# Engineering a nanobody against RraB

The target was RraB, a ribonuclease E inhibitor from a Solirubrobacterales bacterium.

Target sequence: MFKKPGDYRIVLEATEPSLEDLRLLDLLRSEHEADLSRPRNVRLFMSFPSEAAAFEAGKLLHSGRFSVVGLEPTESDDRWGVRAEGRLQVDHVNVGDFRGRFEGVARSFGGELDRWEAAARP

Starting nanobody: QVQLQESGGGTVQPGGSLKLSCSAAPELTGPIYIMGWFRQAPGQEREFVAGIWLKYDFTYYADSVKGRFTISRDNAMNAVYLQMNSVKAEDTAVYYCAARRGWGDLDDPESYDYWGQGTQVTVSS

Modelled complex:
């Protein structure tokens, strides 16, 4: 027996939804009458410390069905911006997991998830 | 001076297929990072169709063509293609190839420095 039943730890990233995430979902539902139970286009805006890091993150995003639409250095010259797009179902229940997933992708390559957007219509 | 040359346009029936090609002129030297296809119907603005990061082979498609069109390249020929399947009347337009040597956004026409003269695609029954 390699591990006792109580030796496992559930390692959860901090995935609590931000107030901004909840406000975006509220706007989609109330102002645009979006059905949040349906998948929709989502745009991710990430930044990375190098072109190589952005490229590796792009490969991971593509394997997760997100396409890199934009890739360019930022005005600060020492970071690389990535804009990616994919289809996902996102709602008030799962938005924390959604944020944690893509923050995790970014941090795996030394980057950050700067913001995200979602289309009103599916 | 045309630096990108499209070919393969023509008339096709709804539901049919057509393949467009784009090649760089010999004068267009140096690495090209992105290439894309745009289209313009009469009285409308030029719209993005498909794009590809040549270094990385990342592809991206407009929602209106996703699942029906495929952008690809030929490493031996330095050419980019647009395979158009299940075409619809709404696909009728002049199709333009575009390219950029640097980084940018695949779907933004202002990211592209070089444009072909266009090839007409007409979907008619």
């Amino acid at each position: 027996m390699f591990k006792k039943p109580g030796d496992y730890r559930i390692v959860l990233e901090a995935t609590e939804p931000s107030l901004e995430d909840l406000r975006l979902l509220d706007l989609l539902r109330s102002e645009h009458e979006a059905d949040l139970s349906r998948p929709r286009n989502v745009r991710l805006f990430m930044s990375f410390p190098s072109e190589a890091a952005a490229f590796e993150a792009g490969k991971l995003l593509h394997s997760g069905r997100f396409s890199v639409v934009g890739l360019e250095p930022t005005e600060s010259d020492d970071r690389w911006g990535v804009r990616a797009e994919g289809r996902l179902q996102v709602d008030h229940v799962n938005v924390g997991d959604f944020r944690g997933r893509f923050e995790g992708v970014a941090r795996s390559f030394g980057g950050e998830l700067d913001r995200w957007e979602a289309a009103a219509r599916p | 001076q045309v630096q990108l040359q499209e070919s393969g346009g023509g008339t096709v029936q709804p539901g049919g297929s057509l393949k467009l090609s784009c090649s760089a002129a010999p004068e267009l030297t140096g690495p090209i990072y992105i290439m894309g296809w745009f289209r313009q119907a009469p009285g409308q603005e030029r719209e993005f169709v498909a794009g590809i990061w040549l270094k990385y082979d990342f592809t991206y498609y407009a929602d209106s063509v996703k699942g029906r069109f495929t952008i690809s390249r030929d490493n031996a020929m330095n050419a980019v293609y647009l395979q158009m399947n299940s075409v619809k009347a709404e696909d009728t337009a002049v199709y333009y190839c575009a390219a950029r040597r640097g980084w940018g956004d695949l779907d933004d026409p202002e990211s592209y420095d070089y444009w072909g003269q266009g090839t007409q695609v007409t979907v008619s029954s």

The target site combined a helix bearing Glu51 and Phe55 with neighbouring strands, notably the stretch from Ser67 to Pro73. Binder CDR2 lay across the helix and this strand, while CDR3 formed backbone hydrogen bonds with target Val69 and Leu71. Numbering is sequential along each chain rather than by an antibody scheme. All structures and binding effects were computed, not measured, and may be mistaken.

## 1. Y56G

Y56G left predicted binding about the same. Binder Tyr56 in CDR2 had rested against target Phe55, whereas glycine made no lasting contact. Binder Lys55 and Trp103 now touched that ring, perhaps compensating. The starting design remained the incumbent, the best design so far.

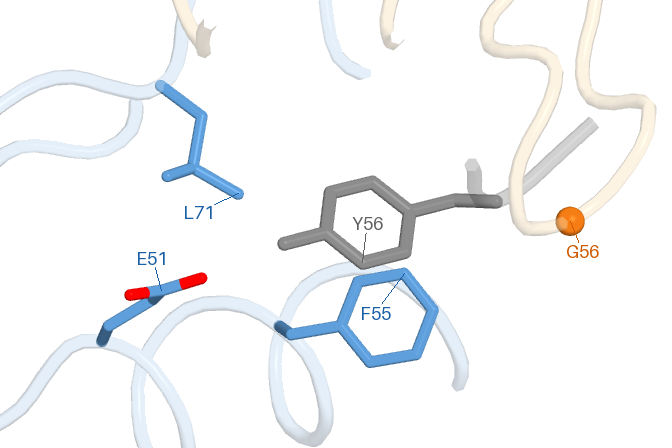
Y56G is shown near target Glu51, Phe55 and Leu71, with the old side chain gray, the new residue orange and the target blue. Dashes in these pictures mark polar contacts in a single prediction; the text goes by what most predictions agree on, which may be fewer bonds.

## 2. D105N

With D105N, predicted affinity increased. Binder Asp105 in CDR3 had formed a salt bridge with target Arg83 but lay near the like charge of target Glu72. Neutral asparagine hydrogen-bonded to the arginine and packed against target Gly70, probably relieving repulsion while preserving a polar link. This candidate became the incumbent.

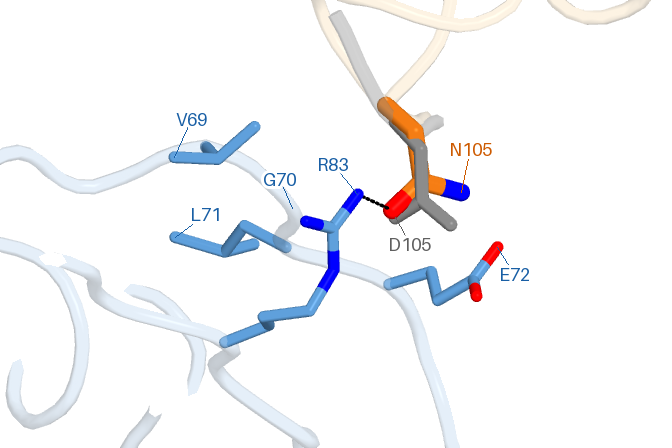
D105N is shown with target Gly70, Glu72 and Arg83.

## 3. G104M

Computed binding went down sharply with G104M. Binder Gly104 in CDR3 had shared a backbone hydrogen bond with target Leu71, and the methionine candidate could not be placed reliably. Such a close approach may have left no room for a side chain, and glycine stayed.

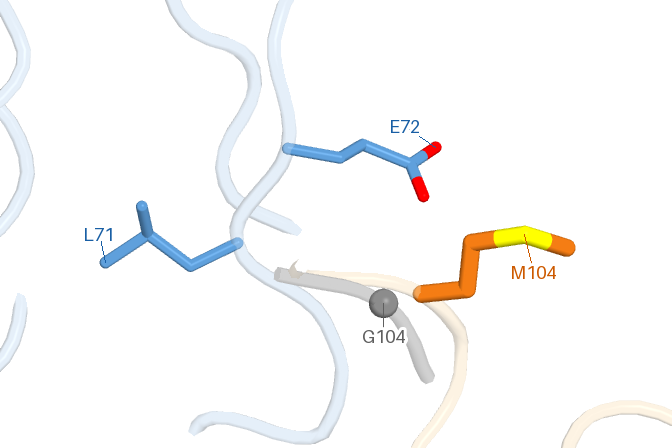
G104M is shown beside target Leu71 and Glu72.

## 4. W53Y

The predicted effect of W53Y was negative. Like binder Trp53 in CDR2, tyrosine lay against target Val68, Gly70 and Leu71, but it hydrogen-bonded to the target backbone at Val69 and Leu71 instead of Val68. Binder Tyr56 and Tyr60 also gained hydrogen bonds, to target Glu51 and Arg43 respectively. These contacts did not explain the decline, and the replacement was dropped.

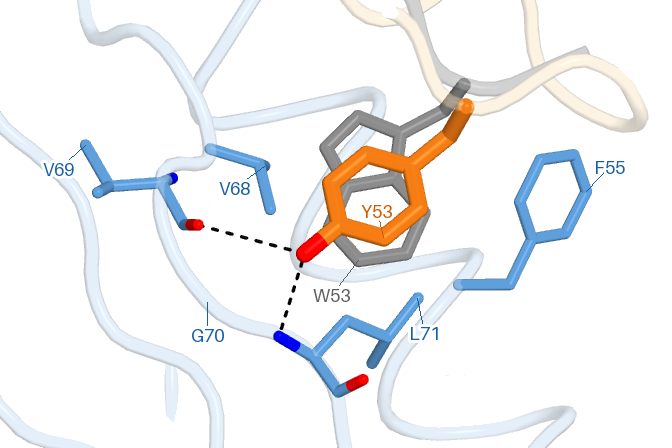
W53Y is shown with target Phe55 and Val68 through Leu71.

## 5. K55L

K55L made predicted binding weaker. Neither side chain at this CDR2 position contacted the target consistently, yet binder Phe58 lost its packing against target Phe55 and Gly58, and binder Tyr60 lost target Ser67. An indirect shift of the loop seemed plausible. Lysine was retained.

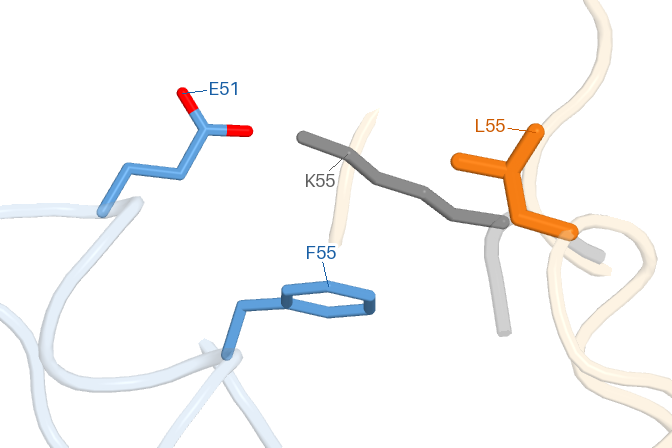
K55L is shown near target Glu51 and Phe55.

## 6. W103M

Predicted affinity was essentially unchanged by W103M. Binder Trp103 in CDR3 had touched target Glu51, Leu71, Glu72 and Trp80, and methionine kept all but Glu72. A flexible hydrophobic chain apparently could stand in for the ring, though the incumbent stayed.

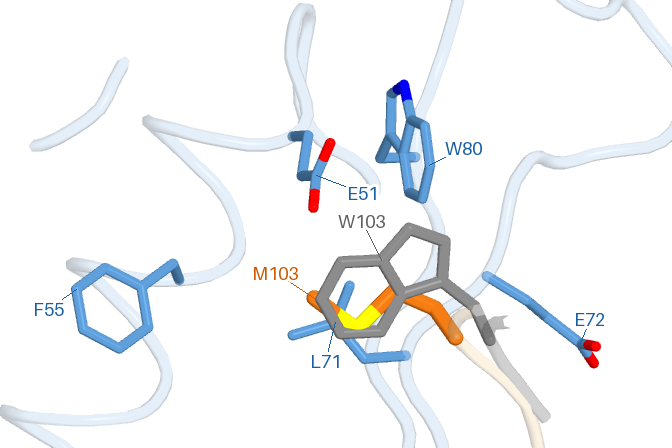
W103M is shown among target Glu51, Leu71, Glu72 and Trp80.

## 7. W103R

For W103R, predicted affinity decreased. Arginine reached the same target residues as methionine and added a salt bridge to target Glu51. That bridge probably failed to repay the cost of drawing a charge out of water beside target Leu71 and Trp80. The incumbent kept tryptophan.

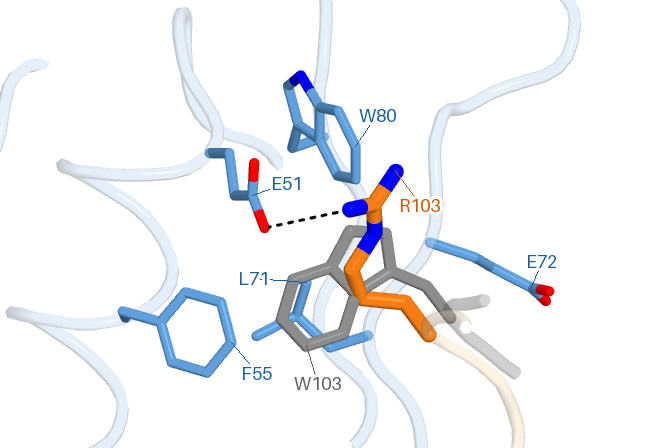
W103R is shown among target Glu51, Leu71, Glu72 and Trp80.

## 8. L106F

L106F had a strongly negative predicted effect. Binder Leu106 in CDR3 had held target Val69 through both side-chain packing and a backbone hydrogen bond. Phenylalanine gave no dependable bound structure and was discarded; its rigid ring may have been incompatible with that backbone pairing.

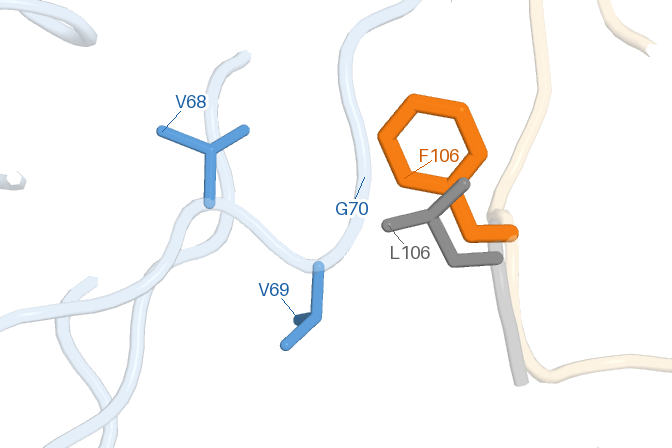
L106F is shown beside target Val68, Val69 and Gly70.

## 9. T59L

Computed binding held roughly level with T59L. Binder Thr59 in CDR2 had only grazed target His62 and Ser67. The leucine's backbone hydrogen-bonded to that serine, and binder Tyr60 regained packing against target Glu85, but these additions did not displace the incumbent.

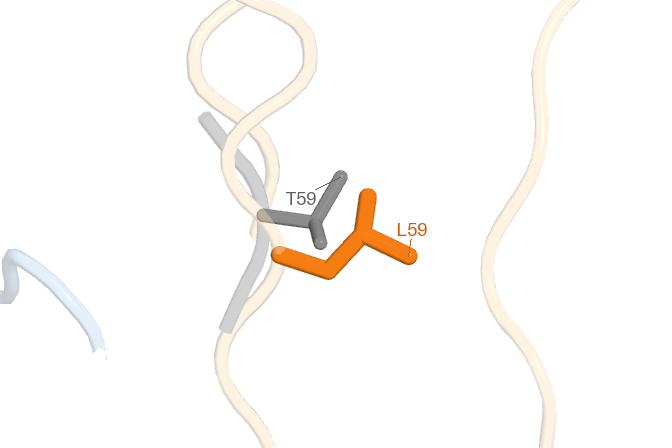
T59L is shown with no target residue close enough to draw.

## 10. W53L

Predicted binding was stronger with W53L. Leucine kept the packing against target Val68 but gave up tryptophan's hydrogen bond and its contacts with target Gly70 and Leu71. Binder Tyr56 now reached target Glu51 and Leu71, and binder Tyr60 bonded to target Arg43. Binder Asp107 lost both its salt bridge to target Arg83 and its unfavourable proximity to target Glu85.

A compact aliphatic residue may have let the loops settle better. However, W53Y had produced the same gains at binder Tyr56 and Tyr60, so those alone could not explain the result. This candidate, carrying D105N+W53L, became the incumbent.

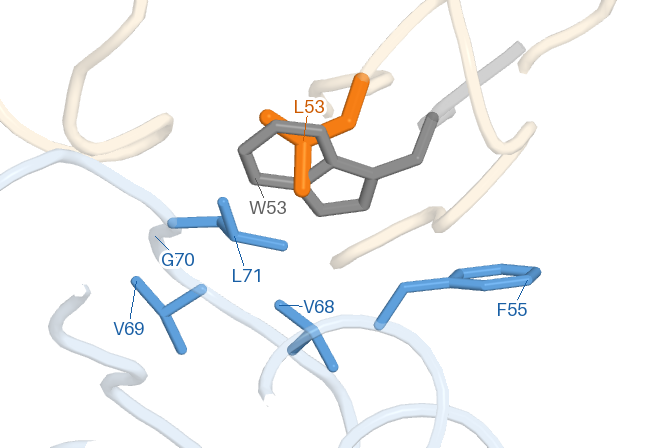
W53L is shown with target Phe55 and Val68 through Leu71.

## 11. F58I

After F58I, predicted affinity decreased greatly. Binder Phe58 in CDR2 had spanned the target's helix, at Phe55, Gly58 and Lys59, and its strand, at Val68. Isoleucine yielded no reliable complex and was rejected. A branched chain probably could not match a flat ring against the surface exposed by a helical glycine.

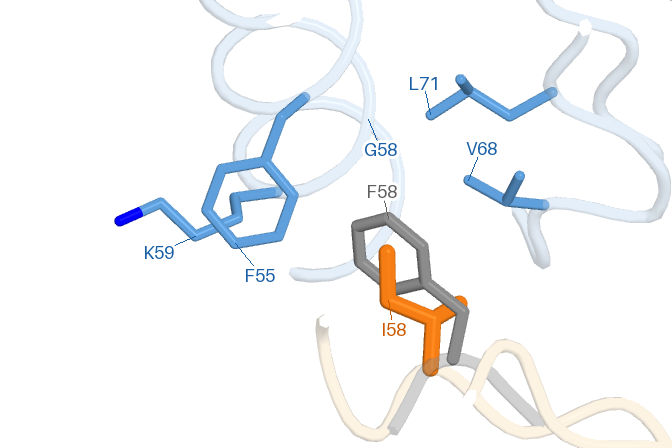
F58I is shown with target Phe55, Gly58, Lys59 and Val68.

## 12. G104V

G104V made predicted binding much weaker. In this incumbent, binder Gly104 only brushed target Val69 through Glu72, yet valine left the binding arrangement uncertain, as methionine had. Glycine stayed, and its value probably lay in its small size or backbone freedom.

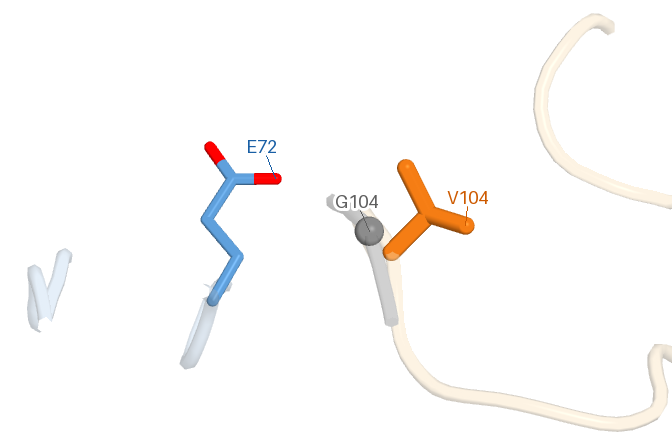
G104V is shown beside target Glu72.

## 13. L106I

Computed binding went far down with L106I. Binder Leu106 had still packed against and hydrogen-bonded to target Val69, whereas the isoleucine candidate had no trustworthy placement. Since these residues are equal in size and differ in branching, shape appeared to matter more than hydrophobicity alone. Leucine was kept.

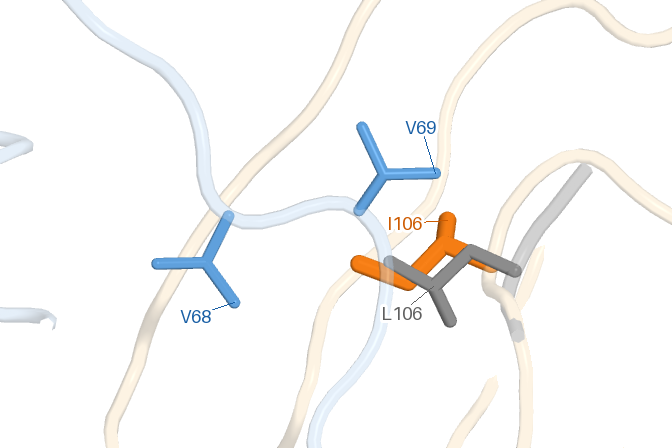
L106I is shown beside target Val68 and Val69.

## 14. D107F

The predicted effect of D107F was large and negative. Binder Asp107 in CDR3 by now formed a salt bridge with target Arg43 and touched target Val69. Phenylalanine gave no convincing complex and was dropped. Lost charge pairing, added bulk or both could have been responsible.

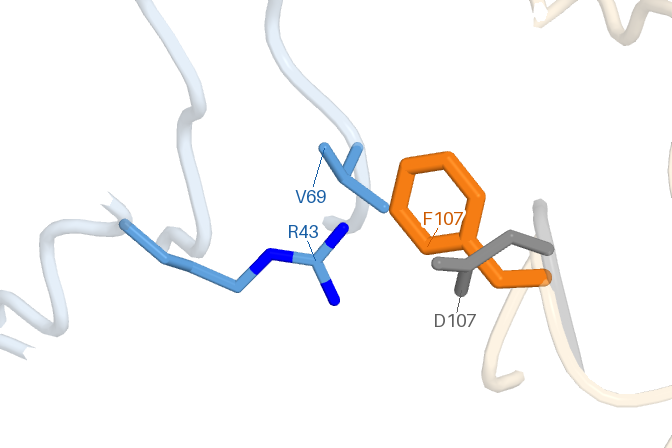
D107F is laid onto the earlier design's pose beside target Arg43 and Val69.

## 15. F58Y

Predicted binding was far weaker with F58Y. Tyrosine preserved the ring that binder Phe58 had set against the target helix and strand, but the candidate could not be positioned with confidence. The added hydroxyl may have lacked room or a hydrogen-bonding partner. The incumbent stood.

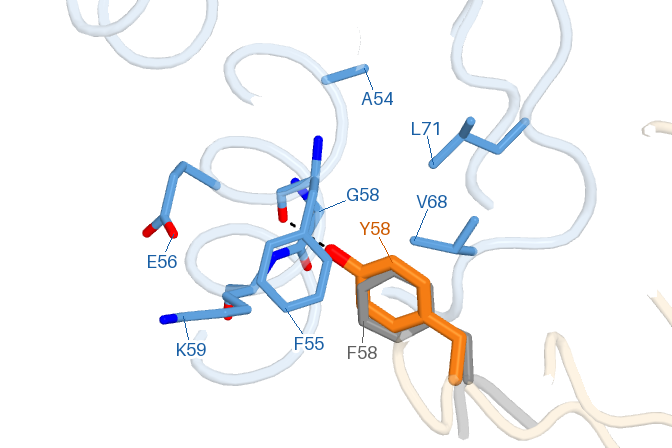
F58Y is shown with target Ala54, Phe55, Gly58, Lys59 and Val68.

## 16. F58H

F58H decreased predicted affinity steeply. No reliable structure emerged to show whether histidine kept the helix contacts of binder Phe58, and the replacement was discarded. Histidine is smaller and more polar; together with isoleucine and tyrosine, it suggested a preference for a wholly nonpolar aromatic ring.

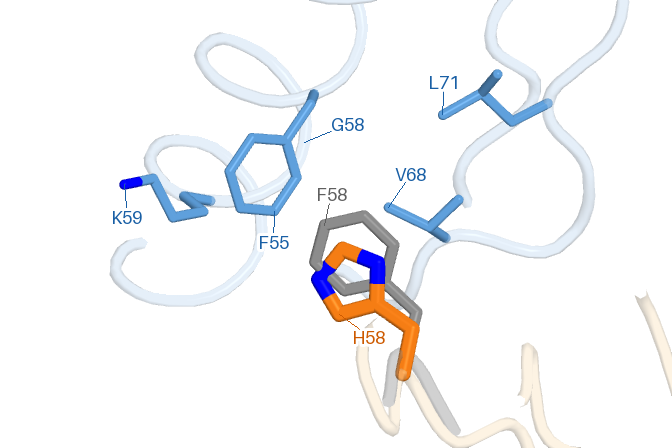
F58H is laid onto the earlier design's pose near target Phe55, Gly58, Lys59 and Val68.

## 17. G30S

The predicted effect of G30S was roughly neutral. Neither residue at this CDR1 position engaged the target steadily, which probably accounted for the tolerance. Binder Asn105 gained packing against target Arg83, but the incumbent remained.

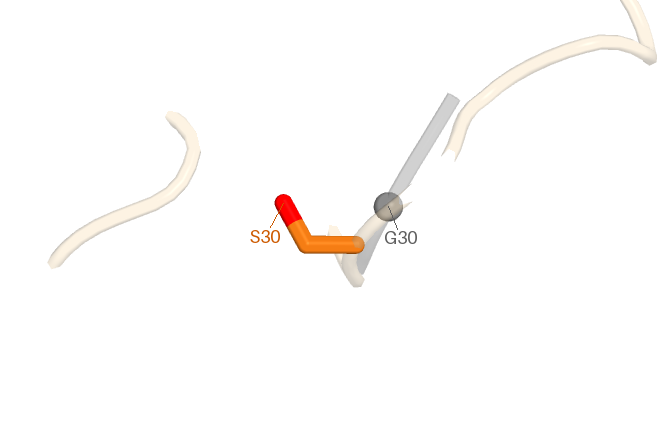
G30S is shown with no target residue near enough to include.

## The final design and what the target favors

The best design carried W53L+D105N. Its predicted binding was much stronger than that of the starting nanobody, and its interface was modelled with moderate confidence.

Final sequence: QVQLQESGGGTVQPGGSLKLSCSAAPELTGPIYIMGWFRQAPGQEREFVAGILLKYDFTYYADSVKGRFTISRDNAMNAVYLQMNSVKAEDTAVYYCAARRGWGNLDDPESYDYWGQGTQVTVSS

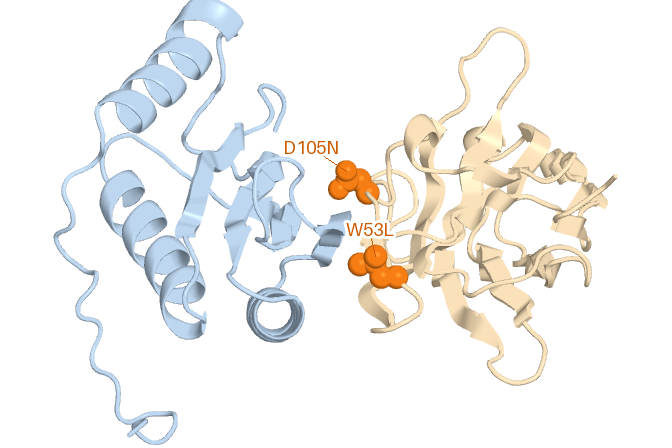
The final complex is shown with the target pale blue, the binder pale orange and the W53L and D105N side chains as orange spheres.

In binder CDR2, the predictions favored Phe58 against the target helix and a compact Leu53 against target Val68. Binder Lys55, which ultimately paired with target Glu51, was preferred to leucine. Binder Tyr60 bonded to target Arg43 and Glu85, although no alternative was tested.

In binder CDR3, they favored a hydrophobic residue at 103, glycine at 104 and leucine at 106, where the backbone paired with target Val69. Neutral binder Asn105 ended up hydrogen-bonded to target Glu72, while acidic binder Asp107 complemented target Arg43.

Binder positions 30, 56 and 59 tolerated the replacements tried. The predictions argued against a positive charge at 103, a side chain at 104, an acid at 105, an aromatic ring at 107, and even conservative changes at 58 or 106. Across the site, they appeared to reward shape and charge compatibility more than additional contacts.